Designing a minibinder against Receptor-transporting protein 4-like

A phenylalanine on a loop marks this site on Receptor-transporting protein 4-like from Actinopteri. Beside it runs a strand, and lysines and arginines lie on surrounding loops. The binder is a helical protein of 86 residues. The structures are computed, as is the direction of every change in binding, and none of this is confirmed by measurement.

Target sequence: MLNQEWISIFQSKICDLNKGHRWWIEFDNSIEVDQQAAGWQQYIRKAFAWFSCTMCRNTWASAQVPVVFHMQLNQAQGQGTVKVRWYKQKCRKCQNANFEEPQIKRDNVEVLLDKLMEKILSKCYNENTGEKNRSFYVEGEREGPHEKAHCEACFKGICQRTT

Starting binder: QNLMERLEEELTPEEFNLFMDALQIIAEKGEAGRAPARRLLRRYPAEAKRIQARLLRFRNVDENFQLLRRVIAEVLAEKEAEEAAQ

Backbone model:
Amino acid sequence: MLNQEWISIFQSKICDLNKGHRWWIEFDNSIEVDQQAAGWQQYIRKAFAWFSCTMCRNTWASAQVPVVFHMQLNQAQGQGTVKVRWYKQKCRKCQNANFEEPQIKRDNVEVLLDKLMEKILSKCYNENTGEKNRSFYVEGEREGPHEKAHCEACFKGICQRTT
Amino acid sequence: QNLMERLEEELTPEEFNLFMDALQIIAEKGEAGRAPARRLLRRYPAEAKRIQARLLRFRNVDENFQLLRRVIAEVLAEKEAEEAAQ
Repeated sequence: MLNQEWISIFQSKICDLNKGHRWWIEFDNSIEVDQQAAGWQQYIRKAFAWFSCTMCRNTWASAQVPVVFHMQLNQAQGQGTVKVRWYKQKCRKCQNANFEEPQIKRDNVEVLLDKLMEKILSKCYNENTGEKNRSFYVEGEREGPHEKAHCEACFKGICQRTT
Repeated sequence: QNLMERLEEELTPEEFNLFMDALQIIAEKGEAGRAPARRLLRRYPAEAKRIQARLLRFRNVDENFQLLRRVIAEVLAEKEAEEAAQ
């Protein structure tokens, strides 16, 4: 279930777009990168997040955490839906570690959702003047430790396309 | 209670945000993040000192946290040397 912080920030930002349509955001662990349903748009961004191991309390940070959004504006109903999920990581120190949820600080949630607003405008409302020139393939460079065996996204084969 | 929950409780919001910003630079850039993290931390030496005191108590952390600890230690040593030269 998506926490109230994400919902509150999303609703504030979508209201500021002033499109007059109702928009909803929900967590949906069933969506996957490049598997959007027909009529849905996709936006992917790698985020900075931190994790704690529930078994040994090891703490780590990663800038390589995929967050995927699928978005649709239903023209007939005048209603928009966003589905979001993030990918997990597991402790590199434990043999039988659990995949842990990423923790994303509020400022970075705000950035993710600001960028989502740009993608909703461009992909759902066709209002994308100027911004495509700067960010077609890479939203920034990500460097840091990354082990594929401990990354849910890499385990599912979606972690390495463009950076 | 994990490291991040303890840090958030023990640090002021400003100190915690400084810590998180420096950690993010390092996680994004690795070794290339040393210089920008140093520039950030040098502006807030008192806060960096309080972050260091709390962070040193945790040994079960990854390479990004370890690099951040080293960068903080370097900044604080530099600031002490600058003050001693007065």

Each variant is made from the best design so far and compared with it. Substitutions are always in the binder.

What follows from Gln1 to Met together with Gln24 to Glu? Gln1 only brushes the target's Arg57, while Gln24, in helix 2, rests on the target's Phe48 and hydrogen-bonds to its Asn108.

Prediction: The variant ranks far worse and cannot be placed reliably on the target. This pair alone cannot show which substitution is responsible.

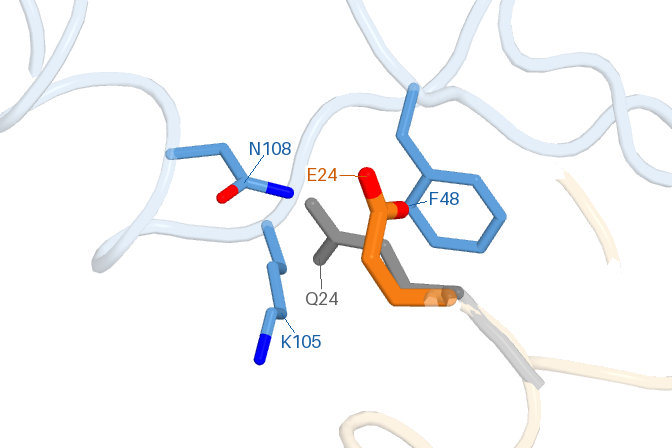
Gln24 to Glu overlaid on the earlier pose, with the old side chain gray, the new one orange and the target's Phe48, Lys105 and Asn108 blue. Throughout, dashed lines are the polar contacts of just the one model drawn; the description keeps to bonds found in a majority of the models.

How does Leu23 to His fare? Leu23, also in helix 2, lies against the target's Phe48 and Ala61.

Prediction: Computed binding goes down sharply, and no dependable pose emerges. A polar, flat ring probably suits this hydrophobic spot less well than leucine does.

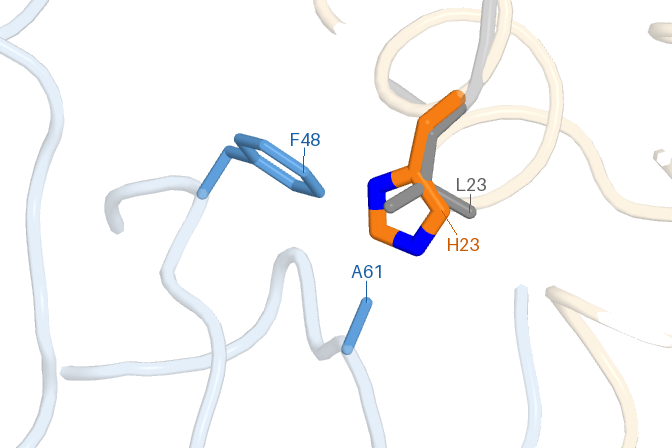
Leu23 to His overlaid on the earlier pose, beside the target's Phe48 and Ala61.

What does Gln24 to Glu do alone? It changes the side chain that meets the target's Phe48 and Asn108 from an amide to an acid.

Prediction: Predicted affinity is much lower, with the placement uncertain, so this substitution is enough to explain the first variant. Glutamate keeps the shape but probably pays for losing a hydrogen-bond donor and putting charge against an aromatic ring.

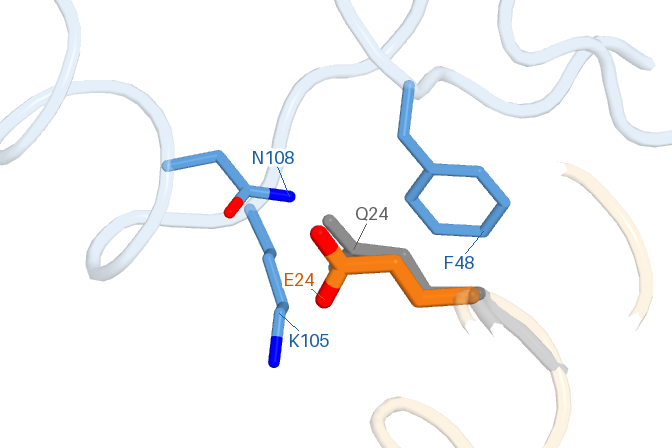
Gln24 to Glu overlaid on the earlier pose, near the target's Phe48, Lys105 and Asn108.

What is the effect of Glu28 to Ile? Glu28, late in helix 2, touches the target's Ala63 and forms a salt bridge with its Arg142.

Prediction: The design ranks far lower and has no trustworthy pose. Isoleucine cannot pair with arginine, so the lost charge is a plausible cause.

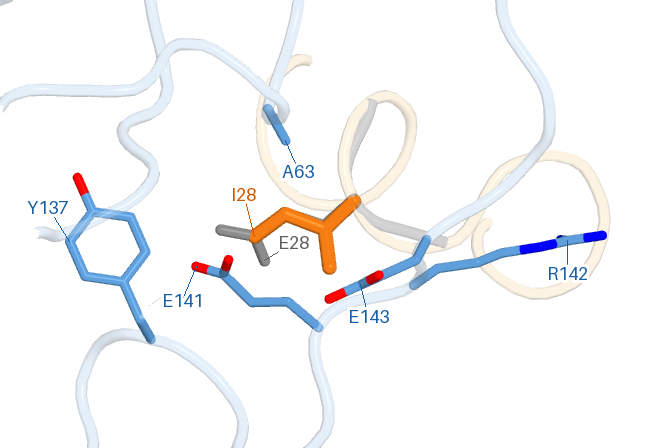
Glu28 to Ile among the target's Ala63, Tyr137, Glu141, Arg142 and Glu143.

What about Arg59 to Asn? Arg59 sits in the binder loop before helix 5 and makes no lasting contact with the target.

Prediction: The substitution is predicted to be strongly deleterious, leaving the pose in doubt. Contacts do not explain this, though arginine may support the loop whose next residues meet the target's strand.

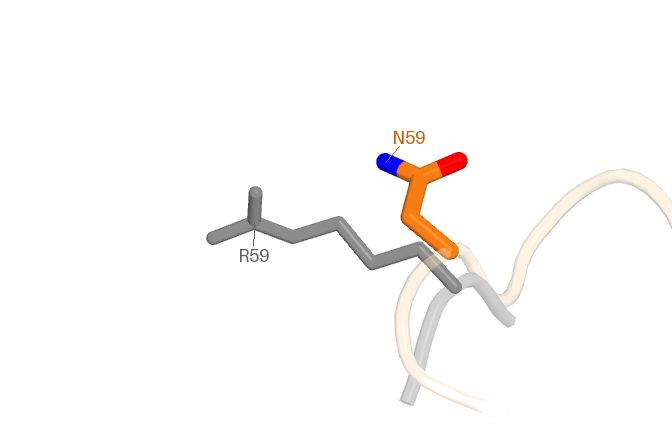
Arg59 to Asn overlaid on the earlier pose, with no target residue close enough to draw.

How does Glu28 to Gln compare? The side chain contacting the target's Ala63 and Arg142 keeps its size and becomes neutral.

Prediction: This too ranks far worse, without a credible placement. Since the shape hardly changes, the negative charge appears to be what counts.

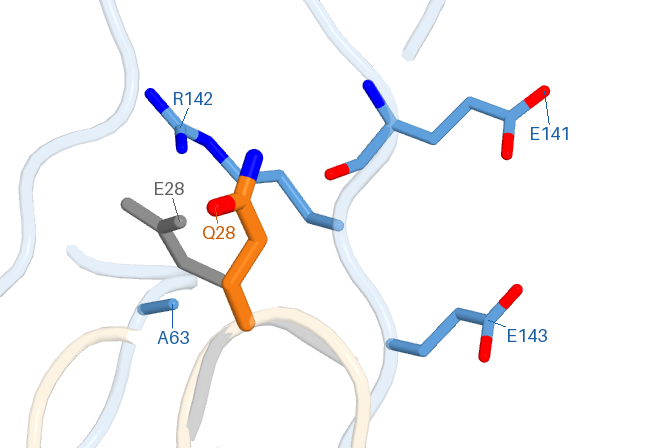
Glu28 to Gln overlaid on the earlier pose, near the target's Ala63, Glu141, Arg142 and Glu143.

What happens with Glu63 to Pro? Glu63, at the start of helix 5, forms a salt bridge with the target's Arg92.

Prediction: Computed binding goes down steeply, and the pose is unresolved. Proline removes the charge and restricts the backbone between the binder's Asp62 and Asn64, both hydrogen-bonded to the target. Either effect could be responsible.

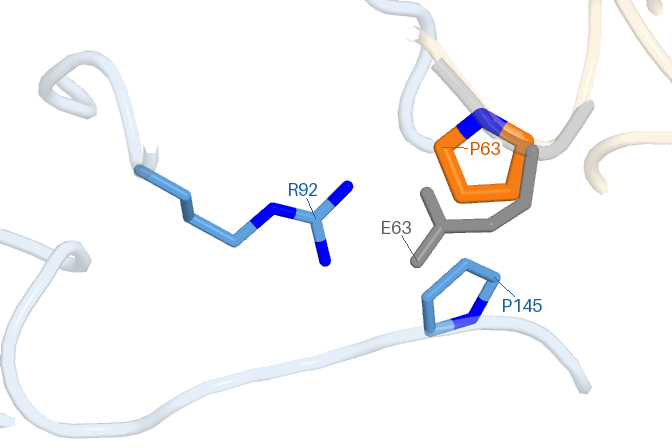
Glu63 to Pro overlaid on the earlier pose, near the target's Arg92 and Pro145.

Where does Val61 to Asn lead? Val61, in the loop before helix 5, grazes the target's Asn58, Thr59 and Lys93.

Prediction: The variant ranks much lower and finds no convincing position. Such light contacts explain little. Branched valine may favor the extended backbone that lets its neighbors pair with the target's strand.

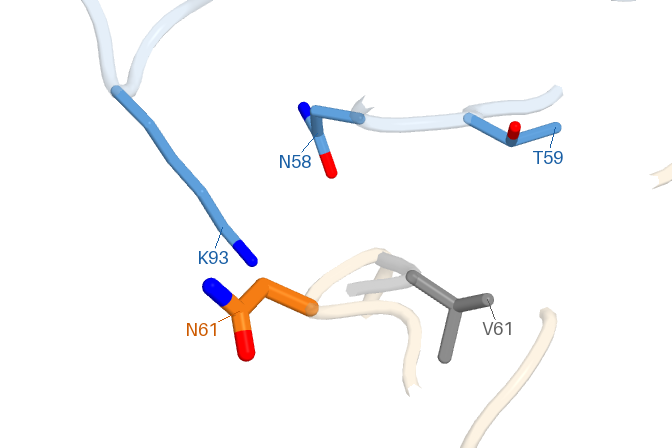
Val61 to Asn overlaid on the earlier pose, beside the target's Asn58, Thr59 and Lys93.

What comes of Ala32 to Ser? Ala32, in helix 3, has no persistent contact with the target.

Prediction: The variant ranks better and becomes the best design so far, so Ser32 is carried forward. Serine makes no lasting contact either, and any benefit is presumably indirect, perhaps through local helix shape.

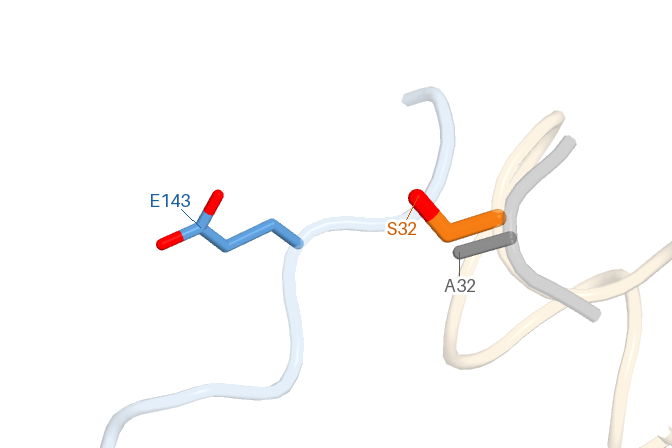
Ala32 to Ser, with the target's Glu143 nearby.

How do Arg59 to Asn and Ala73 to Glu behave together? Neither the loop arginine nor the helix 5 alanine is in regular contact with the target.

Prediction: Predicted affinity is far lower. The new residues also stay clear of the target, but the binder shifts. Its Asn2 and Leu3 come off the target's Trp50 and Thr59, respectively, and its Asn60 loses a hydrogen bond to the target's Cys56 backbone. Asn59 may be enough to cause the drop, given its earlier result, while the role of Glu73 is unknown.

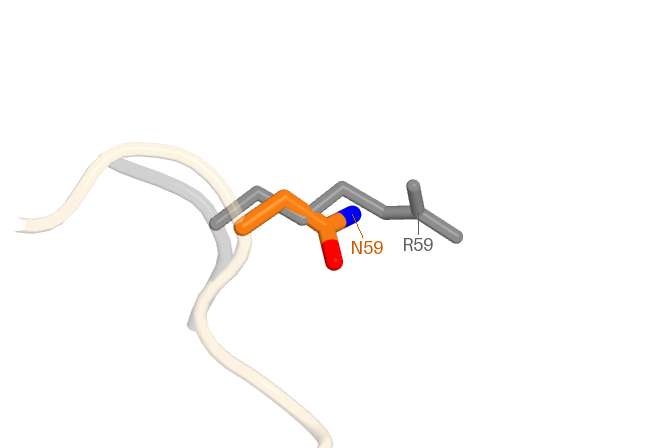
Arg59 to Asn with the old binder overlaid on the new pose, and no target residue close enough to draw.

What does Glu28 to Ile do alongside Ser32? In this design Glu28 rests on the target's Ala63, without a steady salt bridge.

Prediction: It again ranks far worse. Ile28 touches the target's Ala63 and Val138 and forms backbone hydrogen bonds with its Glu143 and Gly144, while the binder's Asn2 leaves the target's Trp50. Added contacts need not mean a better design, and glutamate's charge may matter even without a fixed partner.

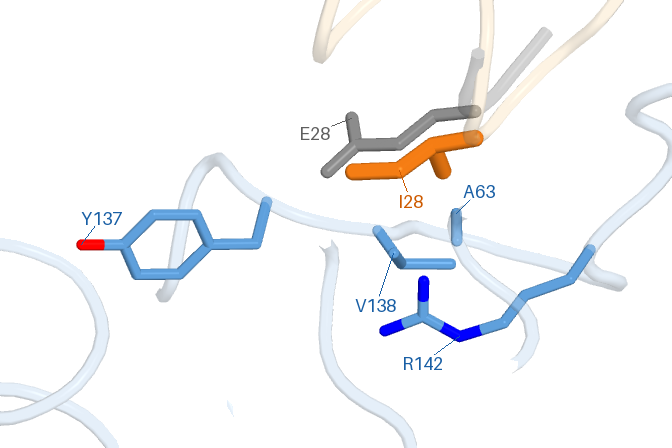
Glu28 to Ile among the target's Ala63, Tyr137, Val138 and Arg142.

What results from Leu23 to Ile with Asp62 to His? Leu23 meets the target's Phe48 and Ala61. Asp62, in the loop, pairs its backbone with the target's Thr59, lies on its Trp60 and hydrogen-bonds to its Ala61 backbone.

Prediction: The pair is predicted to be highly deleterious, and no reliable pose remains. Isoleucine's branching could spoil the packing, or bulkier histidine could disrupt the hydrogen bonds. The two effects cannot be separated.

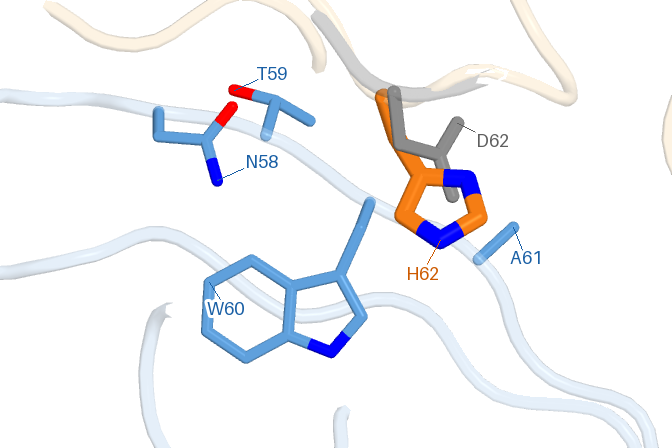
Asp62 to His overlaid on the earlier pose, along the target's Asn58, Thr59, Trp60 and Ala61.

And Glu28 to Ala? This trims the side chain lying against the target's Ala63 to a methyl group.

Prediction: Computed binding goes down a long way, with no clear placement. Small, branched and polar replacements all rank lower here, and their shared lack of negative charge is the likeliest reason.

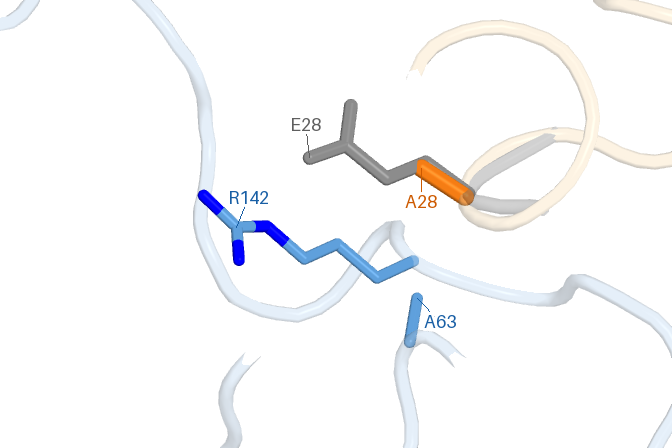
Glu28 to Ala overlaid on the earlier pose, near the target's Ala63 and Arg142.

How does the design respond to Leu23 to Val with Ala27 to Val? Both original residues contact the target's Phe48, one helical turn apart, and Leu23 also reaches its Ala61.

Prediction: The variant ranks far lower, and its pose is uncertain. Valine may be too short at 23 or too bulky at 27, and it favors helices less than either original residue. Neither substitution can be singled out.

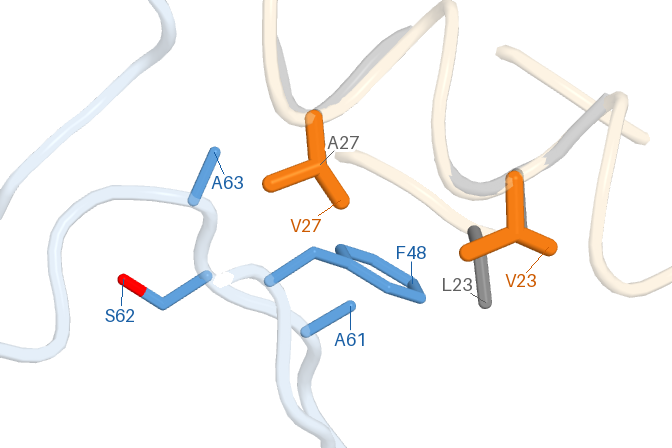
Leu23 to Val and Ala27 to Val overlaid on the earlier pose, by the target's Phe48, Ala61, Ser62 and Ala63.

What do Lys29 to Arg and Lys49 to Leu bring? These lysines, in helices 2 and 4, make no sustained contact with the target.

Prediction: Predicted affinity is higher, and both substitutions are kept. Arg29 just reaches the target's Arg142, while Leu49 stays away from the target. The binder's Asn60 gains packing on the target's Lys93 but loses its hydrogen bond to the Cys56 backbone. The binder's Asn2 and Met4 lose contact with the target's Trp50 and Thr59, respectively. These changes offer no clear explanation, and neither substitution can take the credit alone.

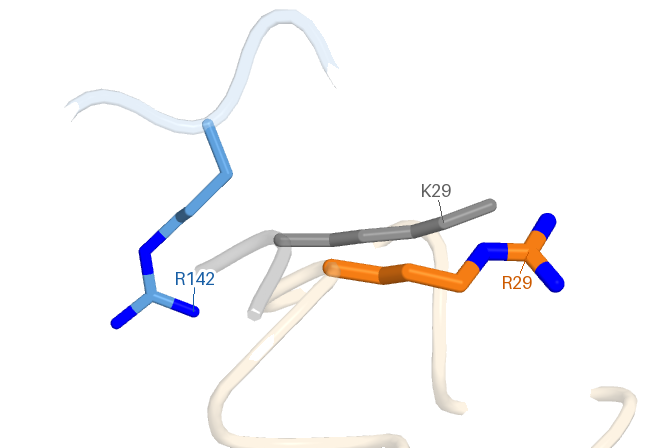
Lys29 to Arg beside the target's Arg142.

The best design overall carries Lys29 to Arg, Ala32 to Ser and Lys49 to Leu. It ranks far better than the start and has a confidently predicted interface.

Final binder: QNLMERLEEELTPEEFNLFMDALQIIAERGESGRAPARRLLRRYPAEALRIQARLLRFRNVDENFQLLRRVIAEVLAEKEAEEAAQ

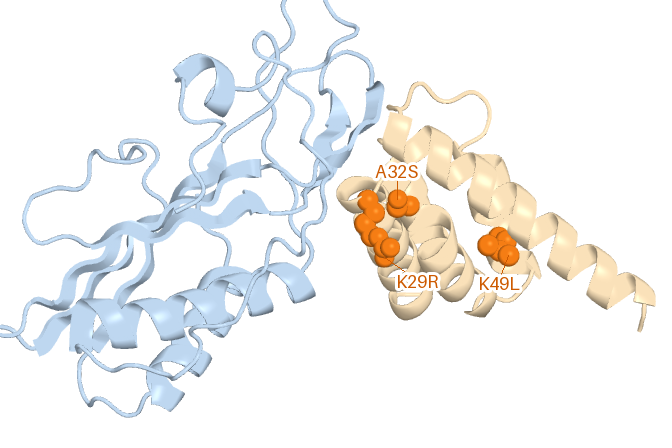
The whole final complex, with the target pale blue, the binder pale orange and the side chains that differ from the start as orange spheres.

What does this target want from a binder? Around the target's Phe48, the predictions favor hydrophobic Leu23, small Ala27 and neutral Gln24, whose amide also reaches the target's Asn108. They favor an acid at binder position 28, near the target's Ala63 and Arg142. Along the target's strand from Thr59 to Ala61, the binder's Asn60, Asp62 and Asn64 supply hydrogen bonds and its Phe65 adds aromatic packing. The binder's Asp21 pairs with the target's Lys105, and its Met4 rests on the target's Trp50. Of these strand and flanking residues only Asp62 is varied, and only in a pair, so their importance is inferred from the modelled structure.

The predictions argue against histidine at binder position 23, glutamate at 24, an uncharged residue at 28, asparagine at 59 or 61, and proline at 63. They favor preserving the central contacts and seeking gains at the edge of the interface or beyond it.